The target was an ester cyclase from Halobacteria, possibly one domain of a longer protein. The binder was an 84-residue minibinder built from two strands and three helices. Structures and outcomes alike were computed, not measured; they are likely, but no experiment has verified them.

Target sequence: MAHRESDPKEVARRYVEVVWNEGNIEEMDEVLTEQQVYHDPTDDGEEPLSEFKEFVQGYHRAFPDLSFSVDRYIAEGDLVSFWGQATGTHQGSFMGIEPTGNRIDLMGINVVRVIDGKVAERWANFDIFGMLQQLGRDPLSA

Starting binder sequence: MEKFKLNLVEIKLDGKYVLIQIVSKEVAEELKNSPEKMEKFIKYNLKRYPGAEVEGYIIYSDKDYTEEEIAEINRRFLEIVKSF

Here is the predicted structure of the unmutated complex.
Amino acid sequence: MAHRESDPKEVARRYVEVVWNEGNIEEMDEVLTEQQVYHDPTDDGEEPLSEFKEFVQGYHRAFPDLSFSVDRYIAEGDLVSFWGQATGTHQGSFMGIEPTGNRIDLMGINVVRVIDGKVAERWANFDIFGMLQQLGRDPLSA
Amino acid sequence: MEKFKLNLVEIKLDGKYVLIQIVSKEVAEELKNSPEKMEKFIKYNLKRYPGAEVEGYIIYSDKDYTEEEIAEINRRFLEIVKSF
């Protein structure tokens, strides 16, 4: 493999492009390990890549024009941190919410751990509360 | 210098860390106006940092950040990730 494949920033950049911009499920095998450790706003856990693929498919089904842009990748050892801005139009069922046609525009901080040229562990710190409000829900009411 | 307008909730944990959570302007305003909603928000965020004790919080709305300030926020988040 080329020397650049071991560059954690390039692995993170490919992760964003393949997973969140392209929604290229088949290419995810080249970018992510078979077993994933995740830390997201709702849960921490371990999952086979097949479960993360379903999660990703759900996002692209709900937001066919999903676009994720990154300003800067910052690496320290095998960890890469990056800010992301996600935009899209709500055109499919998502978290039990029927399509609204509303736009989402969200910011988040992400960290990935790169092992042997692939993303193995993920931290997501995105504005899930703001997303739900953009889709017409109020998750802070209850 | 380009600037980014962000809404942030900073949560002080364990005396030396600042948890940084990006929010929408609408969420930031709701949190400012409701201690009950802020308590729910904090409990939600603590799920990812077991053992952390919340010492306080600050809510920033429509604050301007430079690219370098954003990069520093990323580094601080990396330090939090490494600590847990």
């Amino acid at each position: 493999m080329a020397h650049r494949e071991s560059d954690p920033k390039e692995v993170a950049r490919r992760y964003v492009e393949v997973v969140w911009n392209e929604g290229n499920i088949e290419e995810m095998d080249e970018v992510l390990t078979e077993q994933q450790v995740y830390h997201d706003p709702t849960d921490d856990g371990e999952e086979p890549l097949s479960e993360f693929k379903e999660f990703v498919q759900g996002y692209h089904r709900a937001f066919p024009d999903l676009s994720f842009s990154v300003d800067r990748y910052i690496a320290e050892g095998d960890l890469v941190s990056f800010w992301g801005q996600a935009t899209g139009t709500h055109q499919g069922s998502f978290m039990g919410i029927e399509p609204t046609g509303n736009r989402i525009d969200l910011m988040g901080i992400n960290v990935v751990r790169v092992i042997d040229g692939k993303v193995a562990e993920r931290w997501a710190n995105f504005d899930i509360f703001g997303m739900l409000q953009q889709l017409g829900r109020d998750p802070l009411s209850a | 210098m380009e600037k980014f307008k962000l809404n942030l909730v900073e949560i002080k944990l364990d005396g030396k860390y600042v948890l940084i959570q990006i929010v929408s302007k609408e969420v930031a305003e709701e949190l400012k106006n409701s201690p009950e909603k802020m308590e729910k928000f904090i409990k939600y965020n603590l799920k990812r940092y077991p053992g952390a004790e919340v010492e306080g919080y600050i809510i920033y709305s429509d604050k301007d950040y430079t690219e370098e300030e954003i990069a520093e926020i990323n580094r601080r988040f990396l330090e939090i990730v490494k600590s847990f």

The site poses a mixed chemical problem. Its floor is greasy and aromatic: target Trp83, Met107, Ile109, Val111 and Trp123 lie on strands, with Phe129 and Leu140 nearby. Around this floor sit many acids, including target Asp40, Asp44, Asp71, Glu76 and Asp138, while Arg72 offers a lone strong positive charge. A binder must cover the greasy surface and still satisfy the charged and polar groups at its edge. In the starting design, helix 3 covered much of the floor, strand 2 ran beside target Asn125, and helices 1 and 2 met Phe129 and Leu140.

Swaps were tried in sequence, each on the best design so far, called the parent.

### Trial 1: Ile70Ala

The complex formed by the target and the binder bearing Ile70Ala was predicted to be about as tight as the parent's, so the parent stayed as it was. Position 70 is on helix 3, where Ile70 packed on target Trp83. The much smaller Ala70 still touched that ring. The retained contact may explain why trimming the side chain cost so little.

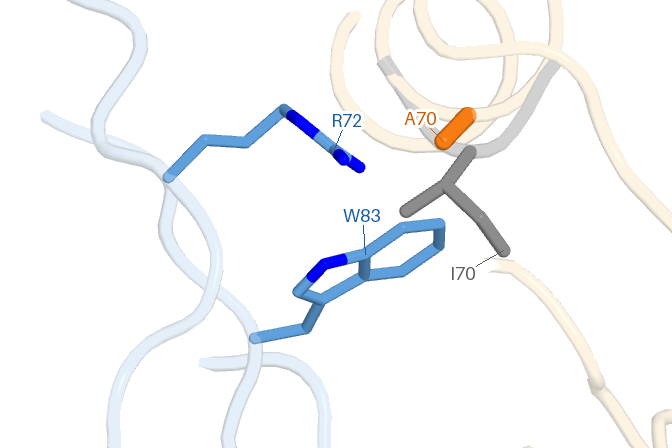
Ile70Ala beside target Arg72 and Trp83, with the old side chain in gray, the new one in orange and the target's residues in blue. Each close-up shows one of several predicted models, with close polar atoms joined by dashes; the discussion ignores those that don't recur across predictions.

### Trial 2: Ile20Leu and Gln21Glu

Entry for the Ile20Leu, Gln21Glu variant. Predicted verdict: equivalent binder, and the parent was kept. Both positions are on strand 2. Residue 20 bonded to target Asn125 through its own backbone, and did so with either side chain. Gln21 had used its side chain to hydrogen-bond to Asn125 and to the backbone of Phe126; Glu21 lost both bonds and only grazed Asn125. Those bonds perhaps contributed little overall, although the paired swaps could have masked opposing effects.

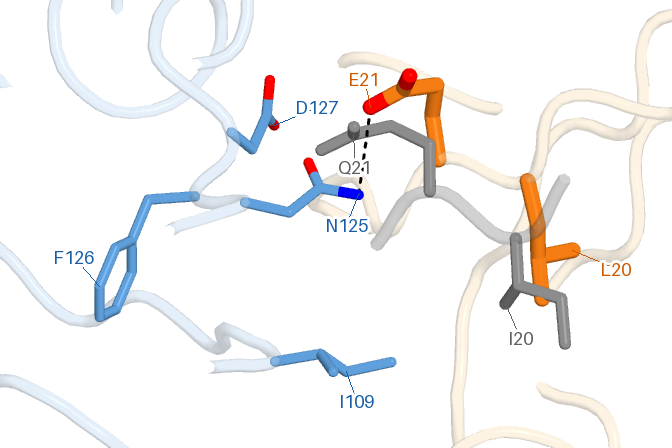
Ile20Leu and Gln21Glu beside target Ile109, Asn125, Phe126 and Asp127.

### Trial 3: Phe77Tyr

Binding by the Phe77Tyr variant was predicted to resemble that of the parent, which remained in place. Phe77, on helix 3, packed on target Ile109, Val111 and Asn125, and Tyr77 kept all three contacts. The two side chains share an aromatic ring, which probably accounts for the similar result; the added hydroxyl made no recorded hydrogen bond.

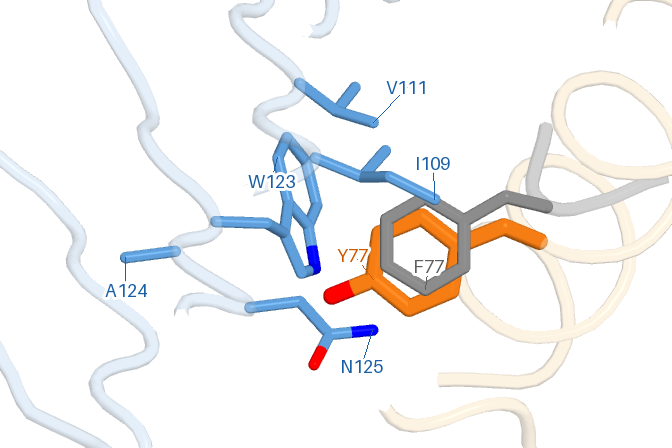
Phe77Tyr beside target Ile109, Val111, Trp123, Ala124 and Asn125.

### Trial 4: Glu26Leu and Lys40Leu

This binder carried Glu26Leu and Lys40Leu, and was predicted to match the parent in binding the target. Neither swap was carried forward. Glu26, on helix 1, had only brushed target Gln133, and Leu26 made no steady contact. On helix 2, Lys40 had lightly touched the stretch from Pro139 to Ala142, whereas Leu40 packed on Leu140. That greasy match may have been offset elsewhere, since binder Ile22 lost its packing on target Gly108, but the pair cannot be separated.

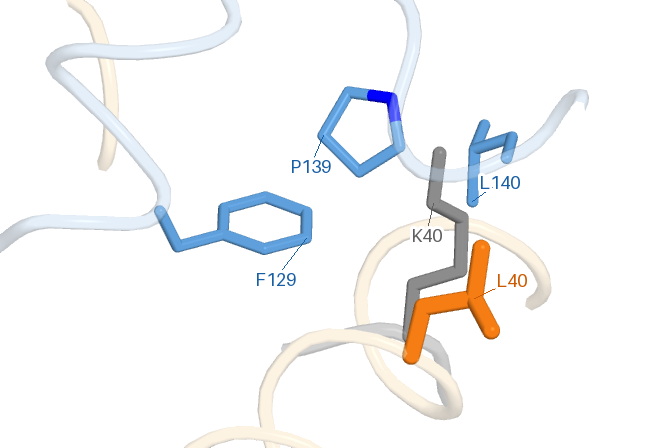
Lys40Leu beside target Phe129, Pro139 and Leu140, with the old binder laid onto the new pose.

### Trial 5: Gln21Asn

Were the binder to take on Gln21Asn, the predicted result would be no change in binding; the parent stood. Gln21 on strand 2 reached both target Asn125 and the backbone of Phe126. Asn21 carries the same amide on a shorter side chain, and kept only the bond to Asn125. The shorter reach probably explains the lost bond, which seemed to matter little to the whole.

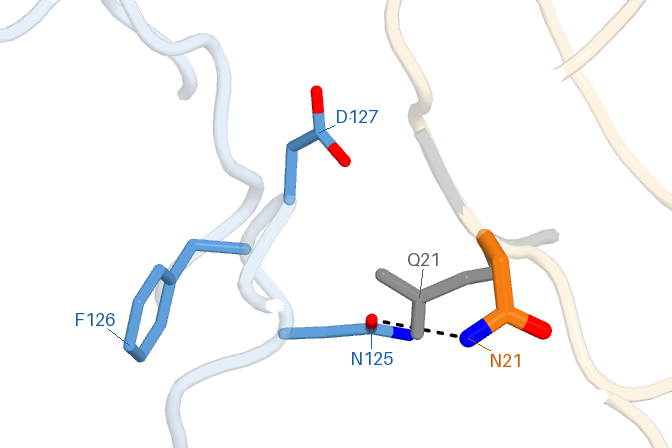
Gln21Asn beside target Asn125, Phe126 and Asp127.

### Trial 6: Val81Asn

With Val81Asn in place, binding to the target was predicted to be far stronger than for the parent, and the swap was carried forward. Position 81 lies near the end of helix 3. Val81 had packed on target Val111 and Trp123; Asn81 packed on His39 instead. Other contacts shifted too: binder Glu2 gained a salt bridge with target Arg72, and the backbone of binder Ile22 gained a hydrogen bond to Asn125. Binder Leu6 lost its packing on Trp83, and Phe77 its packing on Ile109. The contact with His39 may have helped, but the wider rearrangement could account for much of the gain.

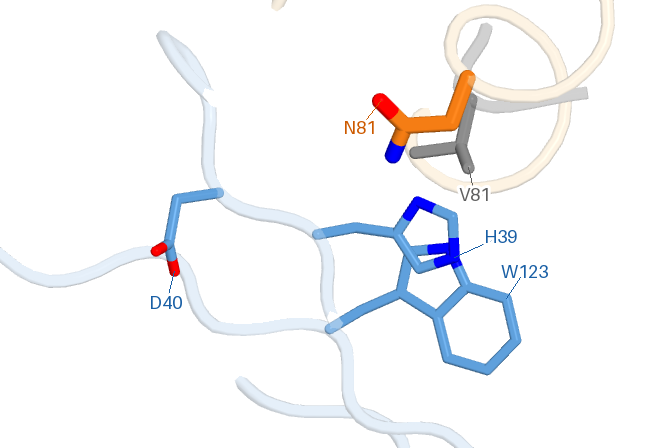
Val81Asn beside target His39, Asp40 and Trp123, with the old binder laid onto the new pose.

### Trial 7: Asn81Phe

The complex formed by the target and the binder bearing Asn81Phe was predicted to be no different in strength from the parent's, and Asn81 was retained. Phe81 kept the packing on target His39 and added Trp123. A large aromatic side chain thus replaced a small polar one without a clear gain or loss. Keeping the His39 contact may be what made the two equivalent.

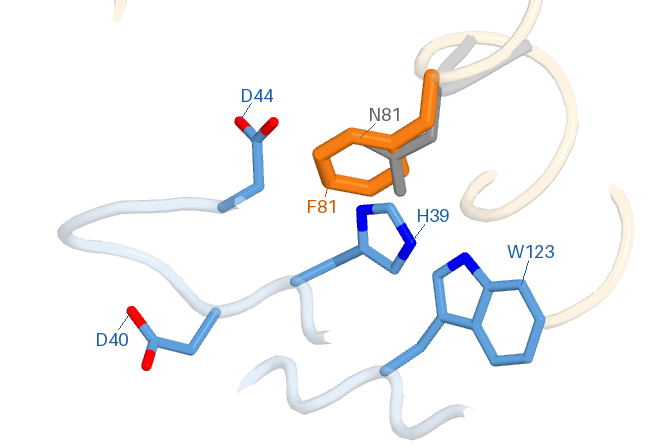
Asn81Phe beside target His39, Asp40, Asp44 and Trp123.

### Trial 8: Ile70Val and Asn81Thr

Entry for the Ile70Val, Asn81Thr variant. Predicted verdict: equivalent binder, with neither swap adopted. Val70 stayed packed on target Trp83 and also met Ile109. Thr81 kept His39, packed on Trp123 and hydrogen-bonded to it. Against these additions, binder Val27 on helix 1 lost its packing on target Phe129. Gains and losses may have balanced, though the pair hides what each swap did.

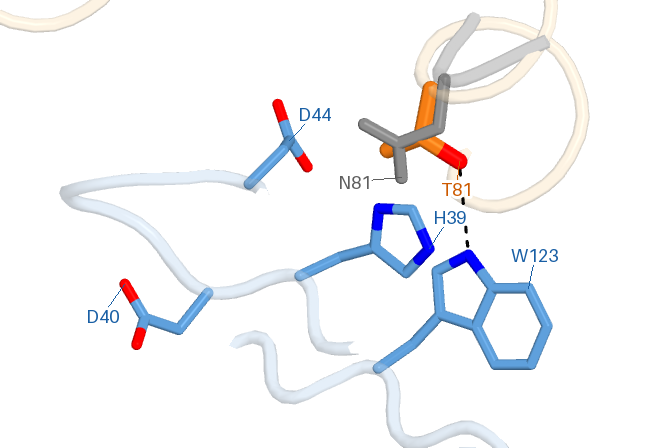
Asn81Thr beside target His39, Asp40, Asp44 and Trp123.

### Trial 9: Ile20Pro

Binding by the Ile20Pro variant was predicted to surpass that of the parent by a plain margin, and Pro20 joined Asn81 in the new parent. On strand 2, residue 20 kept its backbone hydrogen bond to target Asn125. The one recorded loss was the packing of binder Glu67 on target Arg72. The contacts therefore do not explain the gain. Proline's stiffer backbone may have helped to hold this stretch in place, but that is only an inference.

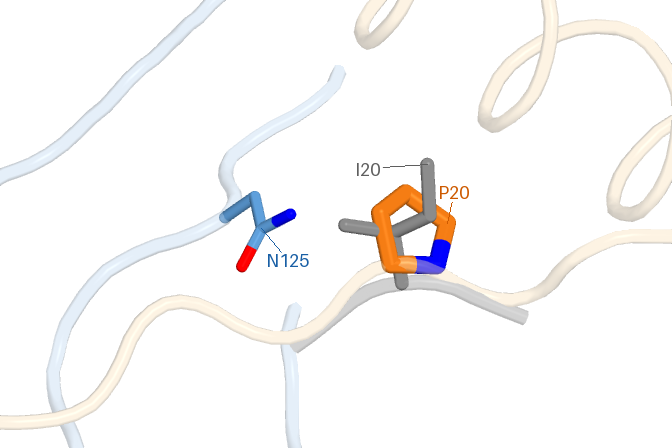
Ile20Pro beside target Asn125.

### Trial 10: Ile70Leu

This binder carried Ile70Leu, and was predicted to underperform the parent by a large margin; Ile70 stayed. In the parent, Ile70 packed on target Trp83 and Ile109, but Leu70 kept only Trp83. Binder Ile22 also lost its backbone bond to Asn125 and its packing there, and binder Leu6 lost Met107. Leucine and isoleucine are equally greasy and equal in size, so their different branching is the likelier cause.

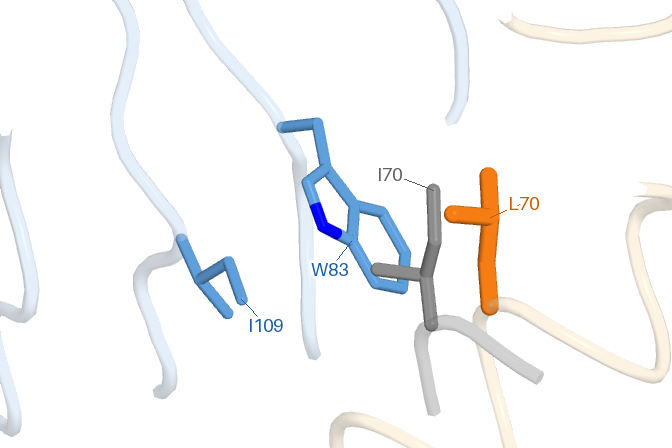
Ile70Leu beside target Trp83 and Ile109.

### Trial 11: Glu2Tyr and Tyr44Phe

Were the binder to take on Glu2Tyr and Tyr44Phe, the predicted result would be a large loss of binding. The parent was unchanged. Glu2, in the loop at the binder's start, formed a salt bridge with target Arg72; Tyr2 instead packed on and hydrogen-bonded to Asp71. On helix 2, Phe44 kept Tyr44's packing on target Thr42 and Phe129 and added Ile128. The lost charge pair is a plausible cause, but this trial does not isolate it.

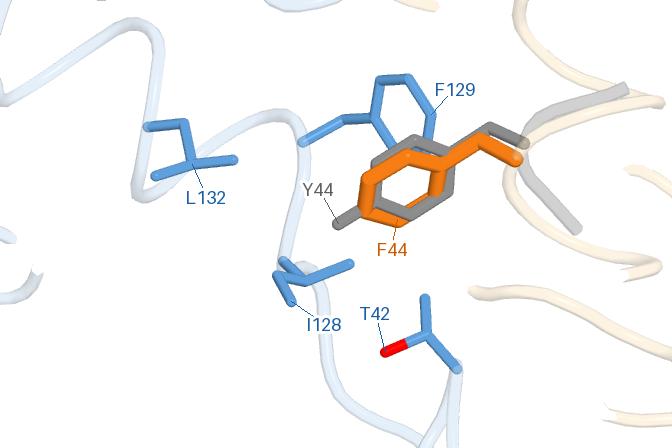
Tyr44Phe beside target Thr42, Ile128, Phe129 and Leu132.

### Trial 12: Ile22Trp

With Ile22Trp in place, binding to the target was predicted to be far weaker than for the parent, so Ile22 was kept. On strand 2, Ile22 packed on target Met107, Ile109, Asn125, Phe126 and Asp127, and its backbone bonded to Asn125. Trp22 packed only on Gly108 and Ile109, and the backbone bond was gone. Binder Ile70 and Ile73 also lost Ile109. Tryptophan was probably too bulky for this place.

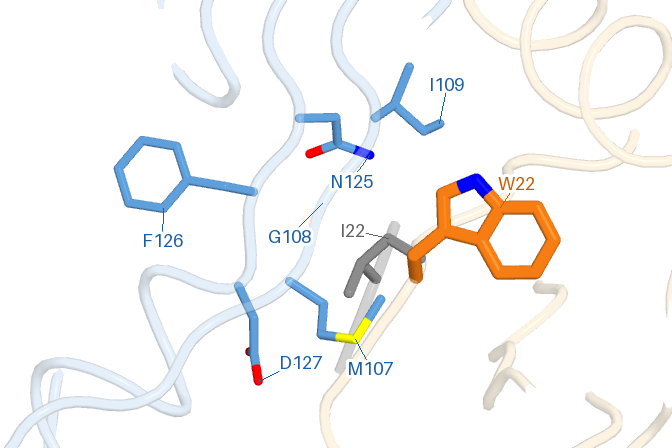
Ile22Trp beside target Met107, Gly108, Ile109, Asn125, Phe126 and Asp127.

### Trial 13: Lys40Asn

The complex formed by the target and the binder bearing Lys40Asn was predicted to be about as tight as the parent's, which stood unchanged. In this parent, Lys40 packed on target Leu140 and hydrogen-bonded to the backbones of Leu140 and Ala142. Asn40 kept the bond to Leu140 and packed on both residues. Its polar side chain could apparently do much of the same work without the charge.

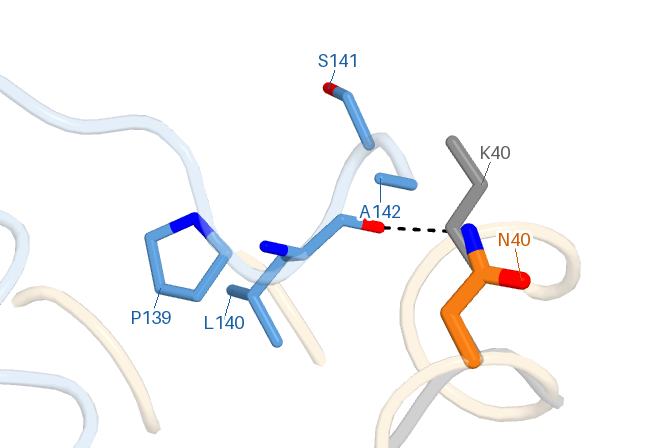
Lys40Asn beside target Pro139, Leu140, Ser141 and Ala142.

### Trial 14: Ala71Lys and Leu78Phe

Entry for the Ala71Lys, Leu78Phe variant. Predicted verdict: badly impaired binder, and both swaps were dropped. Both positions are on helix 3. Lys71 gained packing on target Ile74 and a salt bridge with Glu76, where Ala71 had barely made contact. Phe78 kept Leu78's packing on Leu79 and Trp123 but lost Val111. Binder Ile70 lost Ile109, and Asn74 its bond to the backbone of Asn110. The larger ring at 78 may have fitted poorly, but the blame cannot be assigned to either swap.

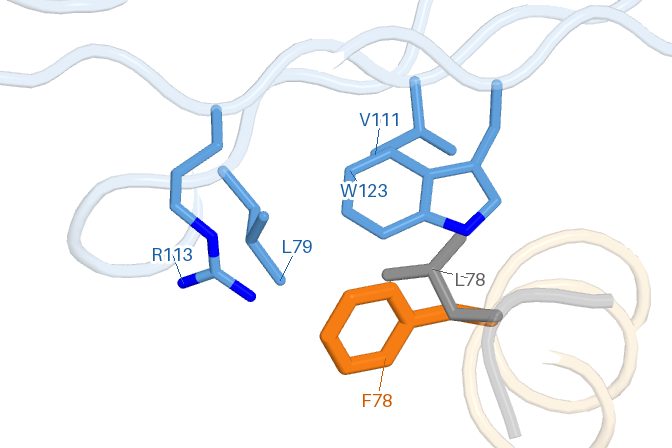
Leu78Phe beside target Leu79, Val111, Arg113 and Trp123.

### Trial 15: Arg75Pro

Binding by the Arg75Pro variant was predicted to trail far behind that of the parent, and Arg75 remained. On helix 3, Arg75 formed a salt bridge with target Glu76. Pro75 lost it and merely grazed Val111. Binder Arg48 also lost its hydrogen bond to the backbone of target Asp40. Removing a positive charge from beside an acid, and putting a helix-disrupting proline in its place, probably both hurt.

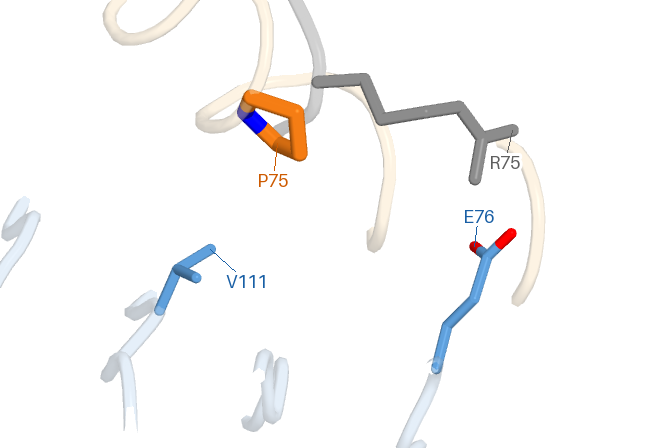
Arg75Pro beside target Glu76 and Val111.

### Trial 16: Tyr44Trp and Phe77Met

This binder carried Tyr44Trp and Phe77Met, and was predicted to match the parent in binding the target. Neither swap was kept. On helix 2, Trp44 held target Thr42 and Phe129 and added Pro41 and Ile128. On helix 3, Met77 kept Trp123 and Asn125 but lost Ala124. Both replacements were still large and mostly greasy, which may be why the pair was tolerated.

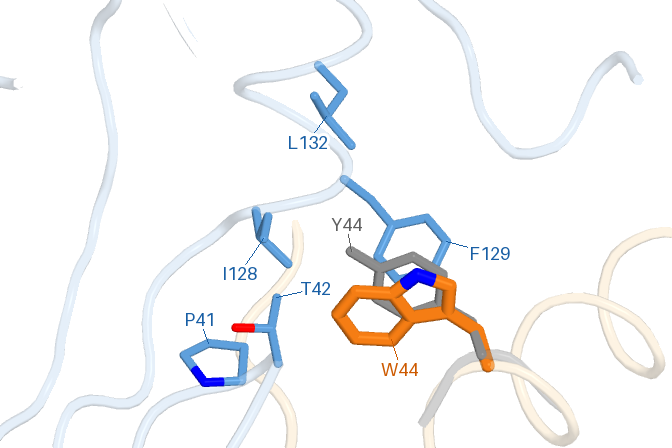
Tyr44Trp beside target Pro41, Thr42, Ile128, Phe129 and Leu132.

### Trial 17: Glu2Thr and Glu30Asn

Were the binder to take on Glu2Thr and Glu30Asn, the predicted result would be a large loss of binding. The parent kept both acids. Thr2 made no steady contact, so the salt bridge with target Arg72 vanished. On helix 1, Glu30 had hydrogen-bonded to target Gln133 while lying close to Asp138, a like charge. Asn30 removed that repulsion but also the bond. Losing the charge pair at Arg72 probably contributed, though the share of each swap is unknown.

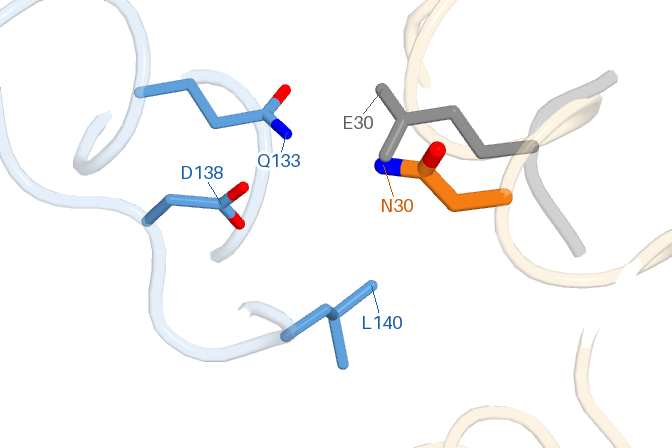
Glu30Asn beside target Gln133, Asp138 and Leu140.

### Trial 18: Asn74Ala and Leu78Ile

With Asn74Ala and Leu78Ile in place, binding to the target was predicted to be plainly stronger than for the parent, and both swaps were carried forward. On helix 3, Asn74 had hydrogen-bonded to target Ser81 and to the backbone of Asn110, and packed on Ile109 and Val111; Ala74 barely reached this area. Ile78 kept Val111 and Trp123 but lost Leu79. Contacts fell overall, so they do not explain the gain. Asn74 may have paid a cost for placing a polar group against greasy neighbors, but the pair leaves this open.

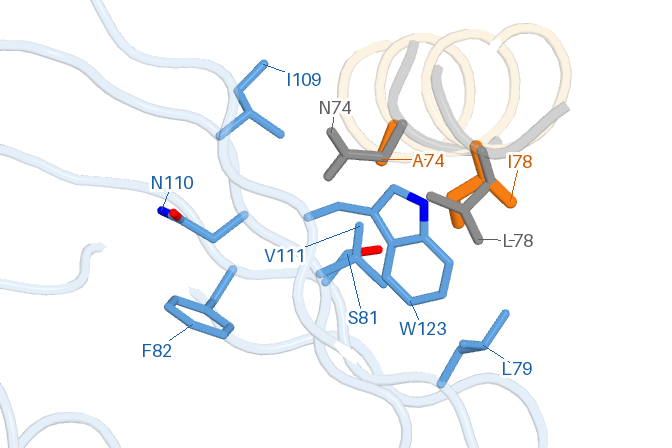
Asn74Ala and Leu78Ile beside target Leu79, Ser81, Phe82, Ile109, Asn110, Val111 and Trp123.

### Trial 19: Glu2Trp

The complex formed by the target and the binder bearing Glu2Trp was predicted to be far looser than with the parent, so Glu2 was retained. Trp2 packed on target Arg72 and Trp83 but gave up the salt bridge with Arg72. Binder Leu31 also lost its packing on Leu140, and Ile22 on Phe126. New aromatic contact apparently did not repay the lost charge pair.

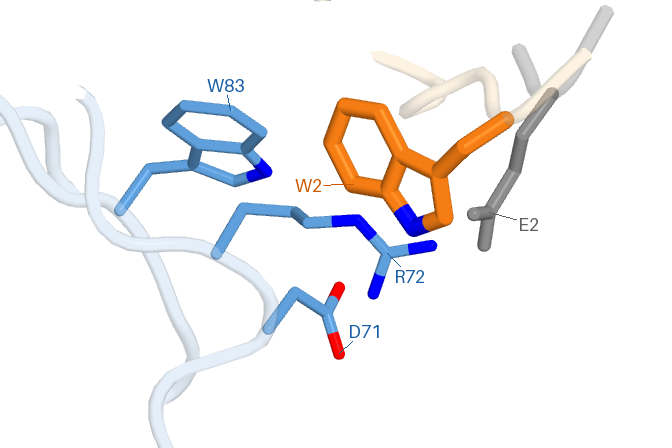
Glu2Trp beside target Asp71, Arg72 and Trp83.

### The best design and what the target wants

The best design was the parent set in Trial 18. It carried Val81Asn, Ile20Pro, Asn74Ala and Leu78Ile, and was predicted to bind far better than the start.

Final binder sequence: MEKFKLNLVEIKLDGKYVLPQIVSKEVAEELKNSPEKMEKFIKYNLKRYPGAEVEGYIIYSDKDYTEEEIAEIARRFIEINKSF

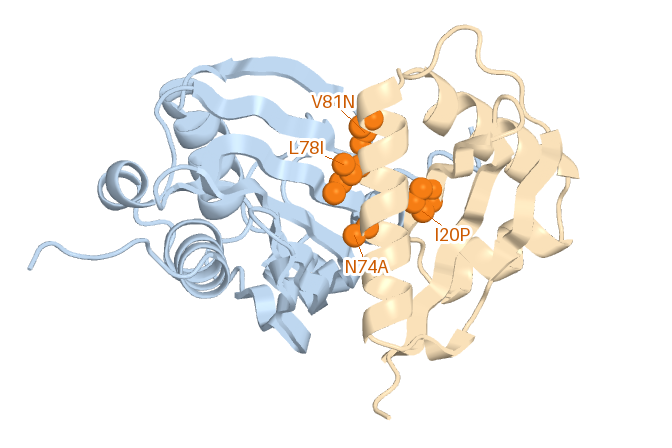
The whole final complex, with the target in pale blue, the binder in pale orange, and the side chains that differ from the start as orange spheres.

The predictions favor an acid at binder position 2, facing target Arg72. Tyr, Thr and Trp there all accompanied large losses, and Trp did so alone. They also favor a positive charge at position 75, facing Glu76, and advise against proline there.

Over the greasy floor, shape seemed to count as much as greasiness. Position 22 favored Ile over Trp. Position 70 favored Ile over Leu, while Ala and Val were tolerated in earlier parents, Val alongside another swap. At position 78, Ile was part of a winning pair and Phe of a losing one, so neither effect is certain; the same doubt covers Ala74.

Position 81 favored side chains that met His39: Asn, Phe and Thr came out level, Thr within a pair, and all ranked above Val. Position 20 favored Pro, with its backbone bond to Asn125 intact.

Positions 21, 40 and 77 looked forgiving. Position 44 accepted Trp within a neutral pair, while Phe was tried only in a losing one. What to avoid, then, is giving up the charge pairs with Arg72 and Glu76, or forcing bulk against the floor at position 22. Extra contacts alone are a poor guide: several swaps gained them without any predicted benefit.